# Changing a minibinder against a Desertifilum thioredoxin family protein

The target is a thioredoxin family protein from Desertifilum.

Target sequence: MHLVVIKFSSLTCATCQQMSRFDRRLVEEMGLTMVDVKMQDTATYKQYRHILLAQYPRKVGMQWPTYLVCQFPIETYQILGEISGEQQPQTFQQQLQAILALPEA

Starting minibinder sequence: GPRRLSAEAVVAEFLREARRLGLKGADPQPLFEAFLRLFRERAEALGSPPLTQRERAEAMVSVVDFALDEDDQ

Structure prediction before any mutation:
């Protein structure tokens, strides 16, 4: 069992590019693995699509980037929480900590 | 007053036409760009606002799923 942050994004999304400046670093500093799923990488998207649609079964209410914090193995995944859209680095970290029920410093 | 153009309705119409034209399996990026042009042209004609970021993300998922033959069949 391990925790994975799945980022769904688009290569043509400016917000996705801004978040990429810090998102992997902050996720990895917390000891988590990040998987970056770009919609243009259709082979990778096919592997993770079912998790995105479990969160958004009607394809409504999502924003790029969408981060799904998951408990793996993938065959029995559980979505623990969601972060989406533009965030400041501190806010992104705080939201991730809150989803994981970690103490704030 | 004028009504906001429905992104959901326009993407559904666009994808019905794309299916009729046999475009399943096409590269989703040019297909999505074609949808964006159609939506912009119609929104301008009606004075409707542009797509929101949420609507763009939702439409992108629908277009990619169509291109992968993963749409609602």

Every structure and binding outcome here is a prediction drawn from computed models of the complex, and none was measured.

## 1. Q29E+E58D

Judged against the starting design, the first baseline, Q29E+E58D was predicted to weaken binding. Gln29, in the binder's second helix, had hydrogen-bonded to the target's Gln40, whereas glutamate only rested against it. In the third helix, Glu58 had touched target Val60 and hydrogen-bonded to the backbone of Gly61. The shorter aspartate kept both contacts and added target Lys59 and Met62, while binder Pro28 left target Thr42. The new contacts brought no net benefit, but neither change could be blamed individually.

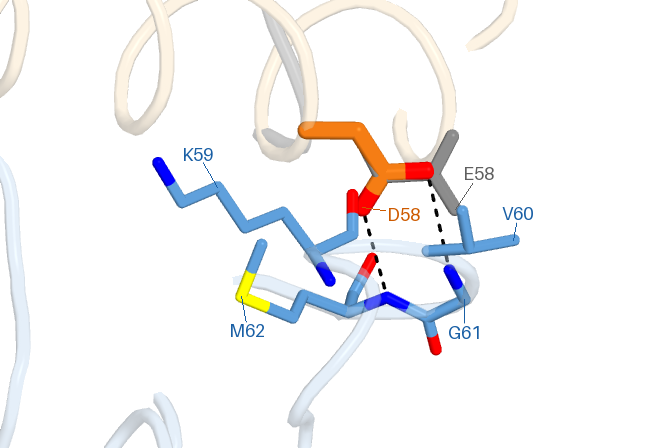
E58D beside target Lys59, Val60, Gly61 and Met62, with the old side chain gray, the new one orange and target residues blue. These views use one predicted model apiece and draw its polar contacts as dashes; the description keeps to bonds found in a majority of the models.

## 2. L68R+E70A

The L68R+E70A mutant lost much of its predicted affinity. Binder Leu68, in the third helix, had lain against target Thr42, Tyr45 and Lys46, and Glu70, in the following loop, had formed a salt bridge and a backbone hydrogen bond with target Arg49. The mutant could not be placed reliably on the target. Adding a positive charge and removing a negative one near Lys46 and Arg49 plausibly caused repulsion.

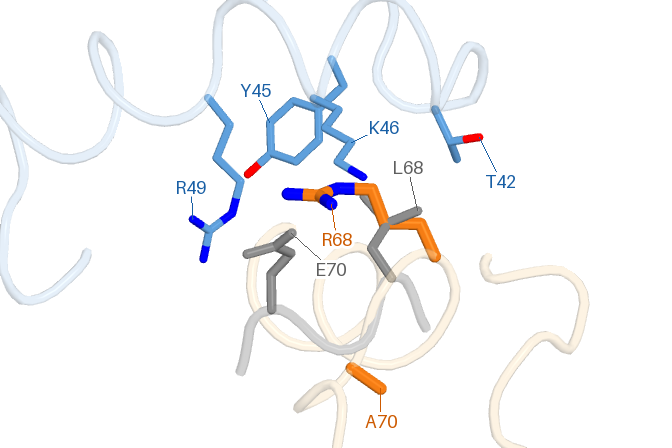
L68R+E70A near target Thr42, Tyr45, Lys46 and Arg49.

## 3. A57L

As a result of A57L, computed affinity decreased. Ala57, in the binder's third helix, had nestled against target Met62, Gln63 and Trp64, but leucine touched only Trp64. Binder Glu58 picked up Met62, while Gln29 lost its hydrogen bond and Leu68 left target Thr42. Such distant effects suggested that the extra bulk had nudged the whole binder.

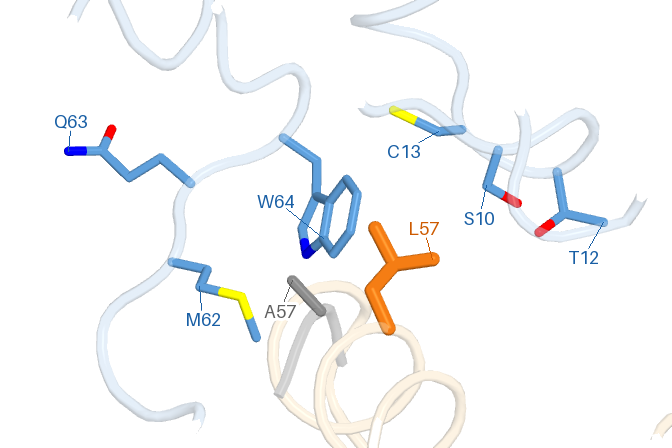
A57L among target residues including Met62, Gln63 and Trp64.

## 4. V64K

Compared with the baseline, V64K was predicted to diminish binding sharply. Val64, in the binder's third helix, had sat against target Met39 and Tyr45, and the lysine mutant had no dependable binding position. Burying a charge against these largely nonpolar side chains would strip it of water with little in return, a likely reason for the loss.

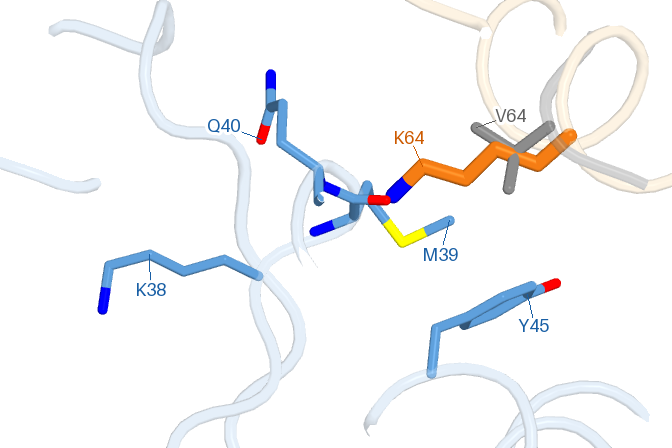
V64K laid onto the earlier design's pose, near target Met39, Gln40 and Tyr45.

## 5. E70G

The E70G mutant gained predicted affinity and became the baseline. Binder Glu70 had engaged target Arg49 through both side chain and backbone, whereas glycine made no lasting contact. Elsewhere, binder Met60 gained contacts with target Ser10 and Trp64, and Gln29 lost its hydrogen bond.

In this model, the binder's neighboring Asp69 formed a salt bridge with Arg49. Glycine's flexibility may have let the loop and helix settle differently. The result also showed that losing the Glu70 side chain need not be costly, which cast suspicion on L68R in mutant 2.

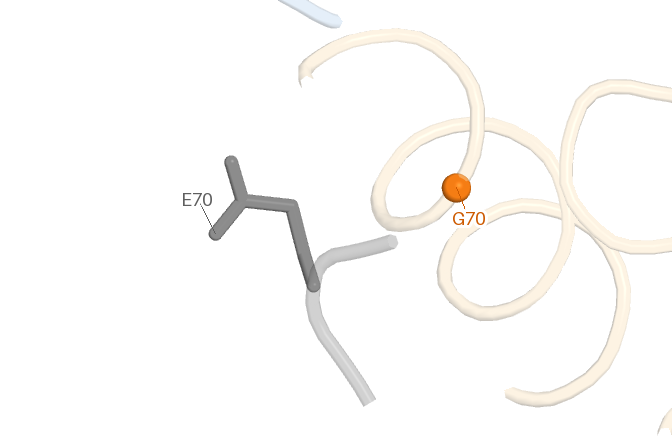
E70G, with the old binder laid onto the new pose and no target residue close enough to be drawn.

## 6. L68E+D69P

With L68E+D69P, modeled affinity fell steeply. In the baseline, binder Leu68 touched target Tyr45 and Arg49, and Asp69 paired with that arginine. No trustworthy arrangement emerged for the mutant. It had given up both a hydrophobic side chain and a salt bridge, and proline may also have strained the backbone just past the helix.

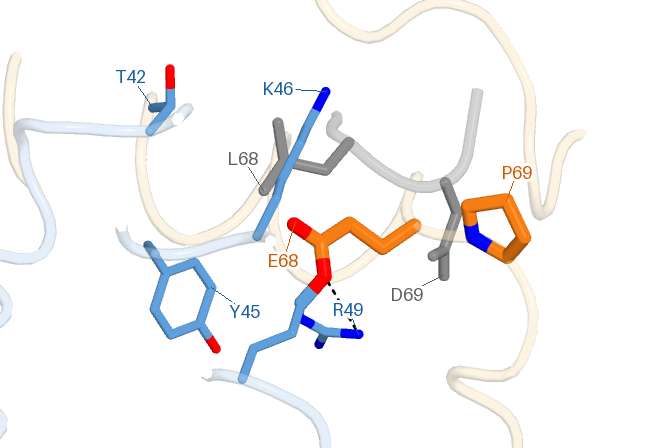
L68E+D69P near target Thr42, Tyr45, Lys46 and Arg49.

## 7. P28R+D69P

Set against the baseline, P28R+D69P conferred much weaker predicted binding. Pro28, in the binder's second helix, had touched target Thr42, and Asp69 had paired with target Arg49. Again the complex could not be modeled with confidence. Sharing D69P with the previous mutant made that proline a suspect, although it was never tested alone.

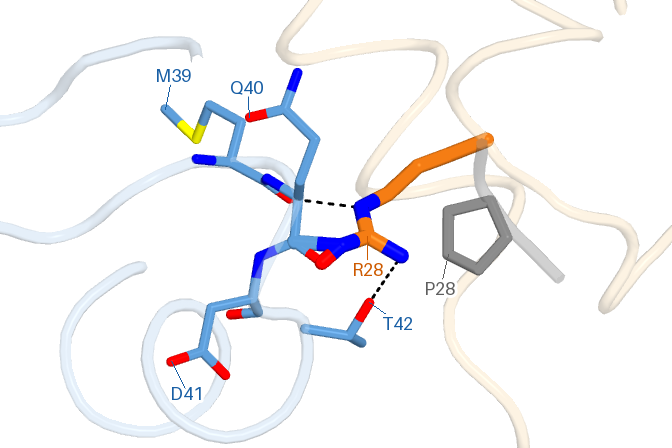
P28R near target Met39, Gln40, Asp41 and Thr42.

## 8. L68M+D69Y

The L68M+D69Y mutant was predicted to lose a great deal of affinity. Where binder Leu68 had touched target Tyr45 and Arg49, methionine met Thr42, Tyr45 and Lys46. Binder Tyr69 leaned on Arg49 but could not supply aspartate's charge. Binder Gln29 regained its hydrogen bond and Asp72 paired with target Lys59, while Met60 left target Ser10 and Trp64. The lost contacts may have outweighed the new ones, though the size of the drop was not obvious from them.

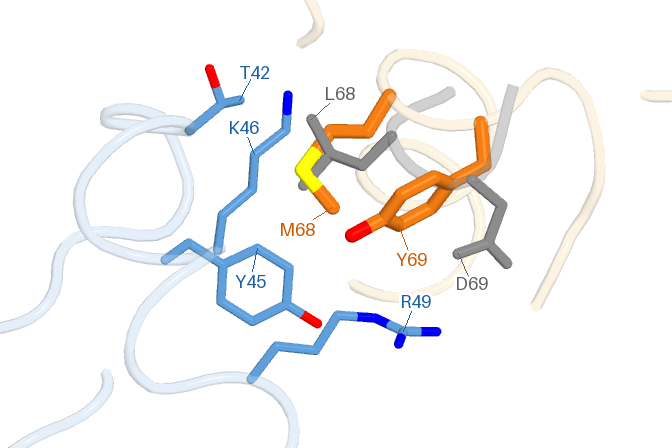
L68M+D69Y beside target Thr42, Tyr45, Lys46 and Arg49.

## 9. D65F

As a result of D65F, predicted affinity dropped sharply. Asp65, in the binder's third helix, had hydrogen-bonded to target Tyr45 and formed salt bridges with Arg49 and Lys59. The mutant's placement was uncertain. Phenylalanine is bulky and can make neither kind of bond, so it probably crowded this polar cluster and left its charges without a partner.

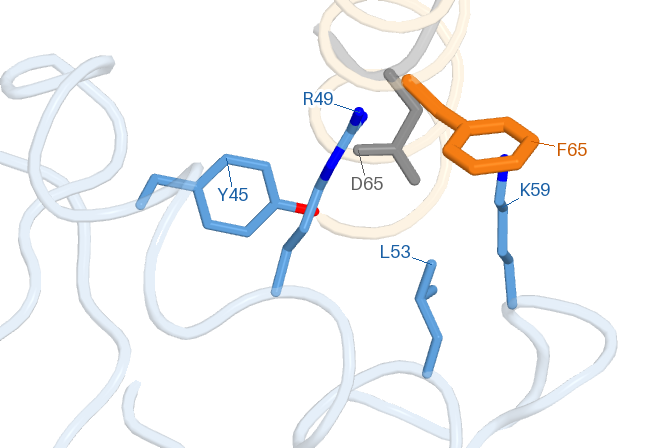
D65F laid onto the earlier design's pose, among target Tyr45, Arg49, Leu53 and Lys59.

## 10. L68M

Relative to the baseline, L68M alone greatly reduced computed binding. Binder Leu68 had rested on target Tyr45 and Arg49, and with methionine no reliable binding position was found. Both residues are hydrophobic, so leucine's compact, branched shape may have mattered. This change could therefore have accounted for the loss in mutant 8 without help from D69Y.

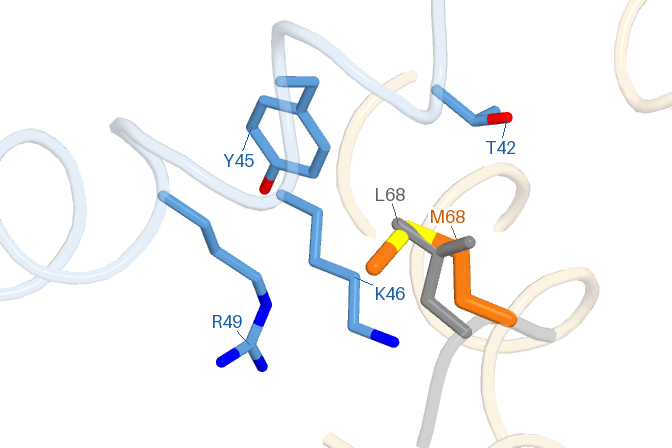
L68M near target Thr42, Tyr45, Lys46 and Arg49.

## 11. M60E

The M60E mutant gained affinity in the model and became the baseline. Met60, in the binder's third helix, had lain against target Ser10, Met39 and Trp64. Glutamate kept the Met39 contact and hydrogen-bonded to Ser10 and Trp64. Binder Gln29 recovered its hydrogen bond and Leu68 reached target Lys46, while Arg54 lost its packing against target Gly61.

Serine's hydroxyl and tryptophan's ring NH are both hydrogen-bond donors. A carboxylate can satisfy them far better than methionine can, which probably explained the gain.

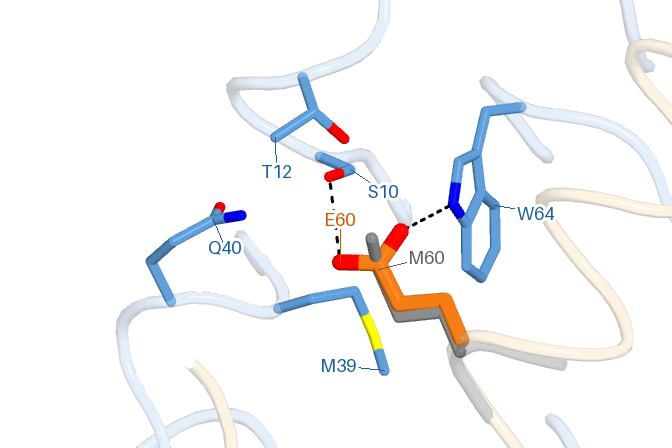
M60E among target Ser10, Thr12, Met39, Gln40 and Trp64.

## 12. A57L

When A57L was made on the new baseline, predicted affinity decreased. Leucine kept alanine's contacts with target Gln63 and Trp64 but lost Met62. Binder Asp65 drew against target Lys59, but Arg54 left Gln63, and both Gln29 and Glu60 lost hydrogen bonds, the latter to target Ser10. Together with mutant 3, this suggested that a small residue at position 57 lets the helix sit close.

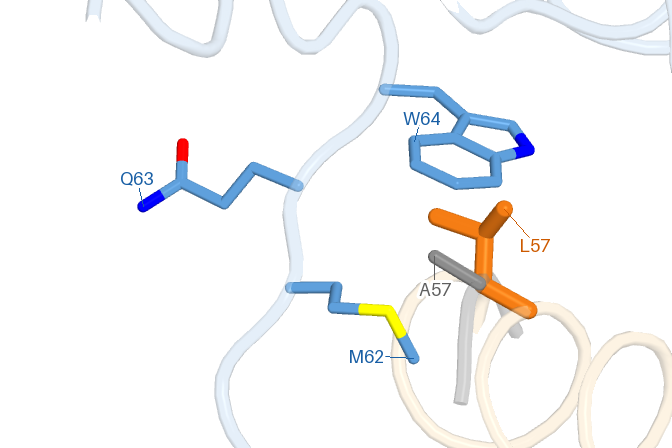
A57L beside target Met62, Gln63 and Trp64.

## 13. V61A

Judged against the baseline, V61A made essentially no difference to predicted binding and was not kept. Val61, in the binder's third helix, had touched target Lys59, Met62 and Trp64, and alanine retained all but Met62. Binder Ala57 also left Met62, Gln29 lost its hydrogen bond, and Asp65 settled against target Tyr45. Valine's extra bulk apparently contributed little.

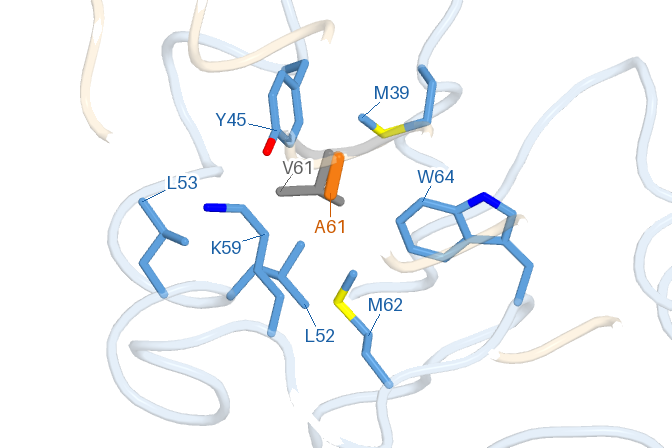
V61A among target residues including Lys59, Met62 and Trp64.

## 14. S62N+V64Y

The S62N+V64Y mutant gained predicted affinity, and both changes entered the baseline. Position 62, in the binder's third helix, only grazed target Lys59 as either serine or asparagine. Binder Val64 had touched target Met39 and Tyr45, whereas tyrosine covered Met39 and Thr42. Binder Glu60 added a hydrogen bond to target Gln40, while Pro28 and Gln29 lost their packing against Thr42 and Gln40, respectively.

An aromatic ring offers methionine a broad, uncharged surface, making V64Y the more plausible contributor, but no mutant separated the two changes.

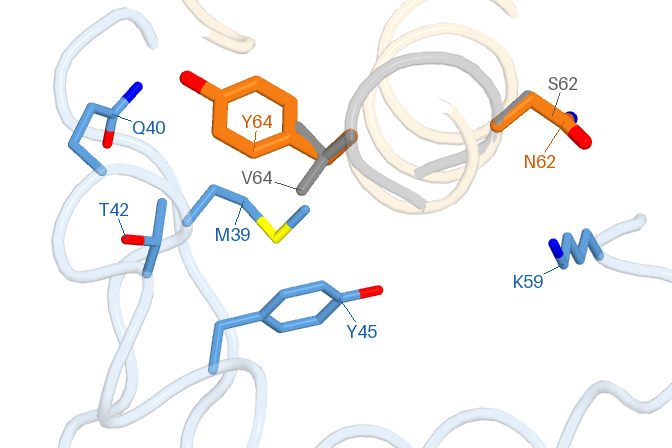
S62N+V64Y near target Met39, Gln40, Thr42, Tyr45 and Lys59.

## 15. R54Q

After R54Q, computed affinity held roughly steady, and the baseline stayed as it was. Arg54, in the binder's third helix, had touched target Gly61 and Gln63 and hydrogen-bonded to the Gly61 backbone. Glutamine kept only the touch on Gly61. The lost bond seemed to be worth little, perhaps because water could replace it.

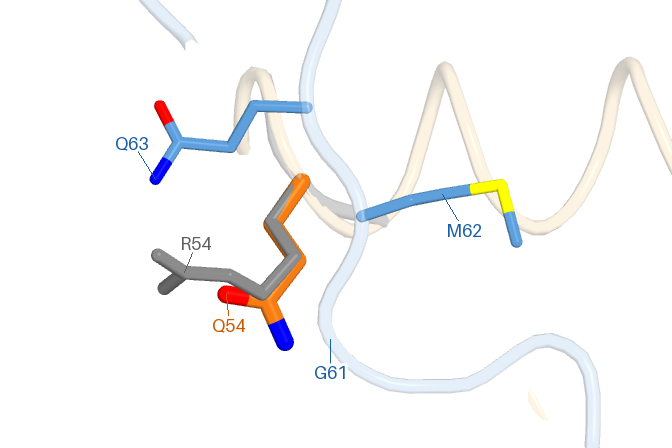
R54Q beside target Gly61, Met62 and Gln63.

## 16. E58D+E60P

Compared with the baseline, E58D+E60P was predicted to bind far more weakly. Binder Glu58 had contacted target Val60 and Gly61, and Glu60 had hydrogen-bonded to target Ser10, Gln40 and Trp64 while touching Met39. The mutant yielded no credible complex. Proline cannot make those side-chain bonds and tends to break helices, so it was the likelier cause, although E58D had also been part of the weaker mutant 1.

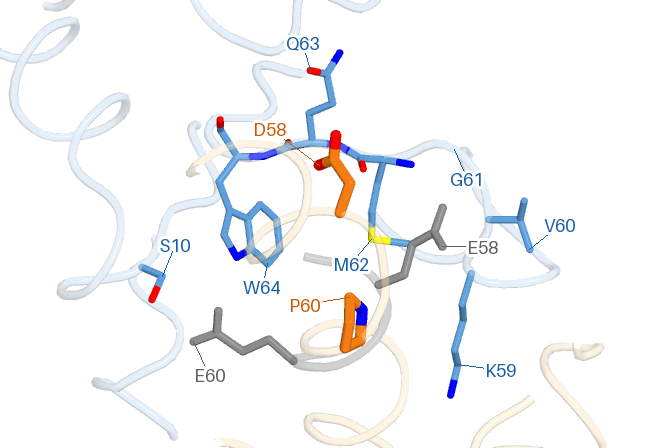
E58D+E60P laid onto the earlier design's pose, near target residues including Ser10, Val60, Gly61 and Trp64.

## 17. D69R

The D69R mutant lost predicted affinity. Asp69, in the binder's loop, had formed a salt bridge with target Arg49, whereas arginine made no persistent contact. Reversing the charge presumably turned attraction into repulsion. Because this change was made alone, it gave the clearest evidence for an acidic residue here.

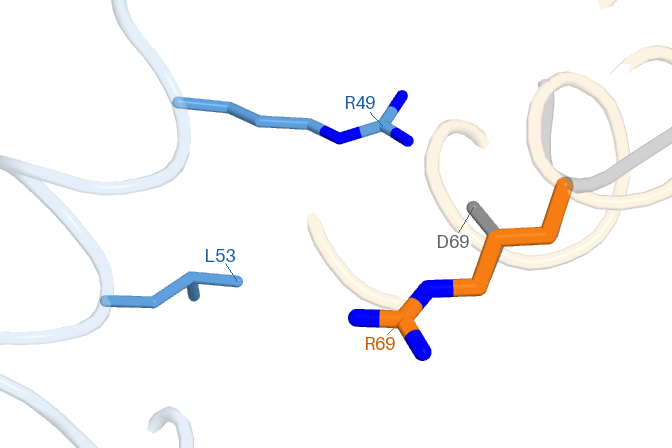
D69R near target Arg49 and Leu53.

## 18. Y64S+L68E

As a result of Y64S+L68E, modeled affinity decreased. Binder Tyr64 had covered target Met39 and Thr42, but serine touched only Tyr45. Binder Leu68 had lain against Thr42, Tyr45 and Lys46, whereas glutamate met Lys46 and Arg49, forming a salt bridge with the lysine. Binder Pro28, Gln29 and Glu58 gained contacts with target Thr42, Gln40 and Met62, respectively. These additions apparently did not repay the lost hydrophobic packing, though each change's share remained unknown.

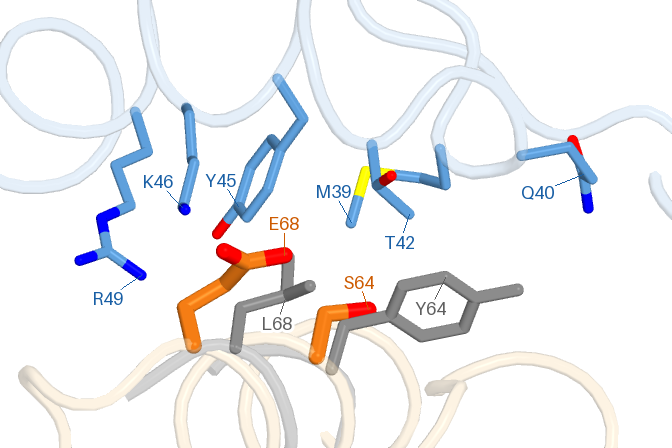
Y64S+L68E among target Met39, Thr42, Tyr45, Lys46 and Arg49.

## The final design

The best design was mutant 14, carrying M60E+S62N+V64Y+E70G. It was predicted to bind far better than the starting design, with a confidently modeled interface.

Final sequence: GPRRLSAEAVVAEFLREARRLGLKGADPQPLFEAFLRLFRERAEALGSPPLTQRERAEAEVNVYDFALDGDDQ

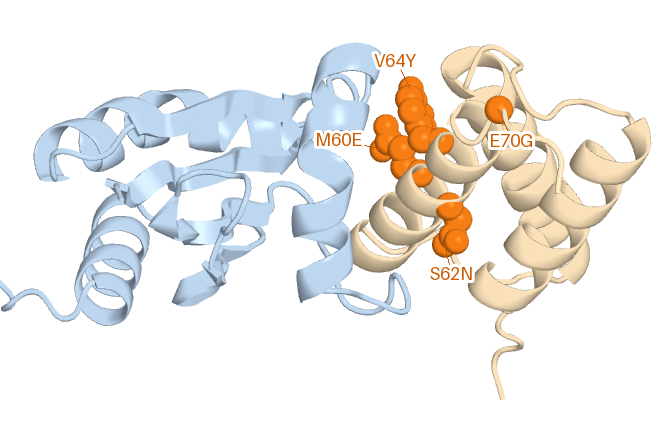
The whole final complex, with the target pale blue, the binder pale orange and the side chains that differ from the start as orange spheres.

## What this target wants from a binder

The predictions favored an interface carried by the binder's third helix, with acidic residues at the target's polar sites. Glu60 served target Ser10, Gln40 and Trp64; Asp65 served Tyr45, Arg49 and Lys59; and Asp69, just past the helix, also paired with Arg49.

Elsewhere they favored uncharged side chains of the right shape: a small alanine at 57 against target Met62, Gln63 and Trp64, tyrosine at 64 over Met39 and Thr42 (introduced together with Asn62), and leucine at 68 against Thr42, Tyr45 and Lys46. Glycine was preferred to glutamate at 70, while 54 tolerated glutamine and 61 tolerated alanine.

The models argued against leucine at 57, lysine at 64, phenylalanine at 65, arginine at 69 and every tested replacement of Leu68, even methionine. Aspartate at 58 and proline at 60 or 69 appeared only in mutants with weaker predicted binding, but always alongside another change, so the case against them was less direct.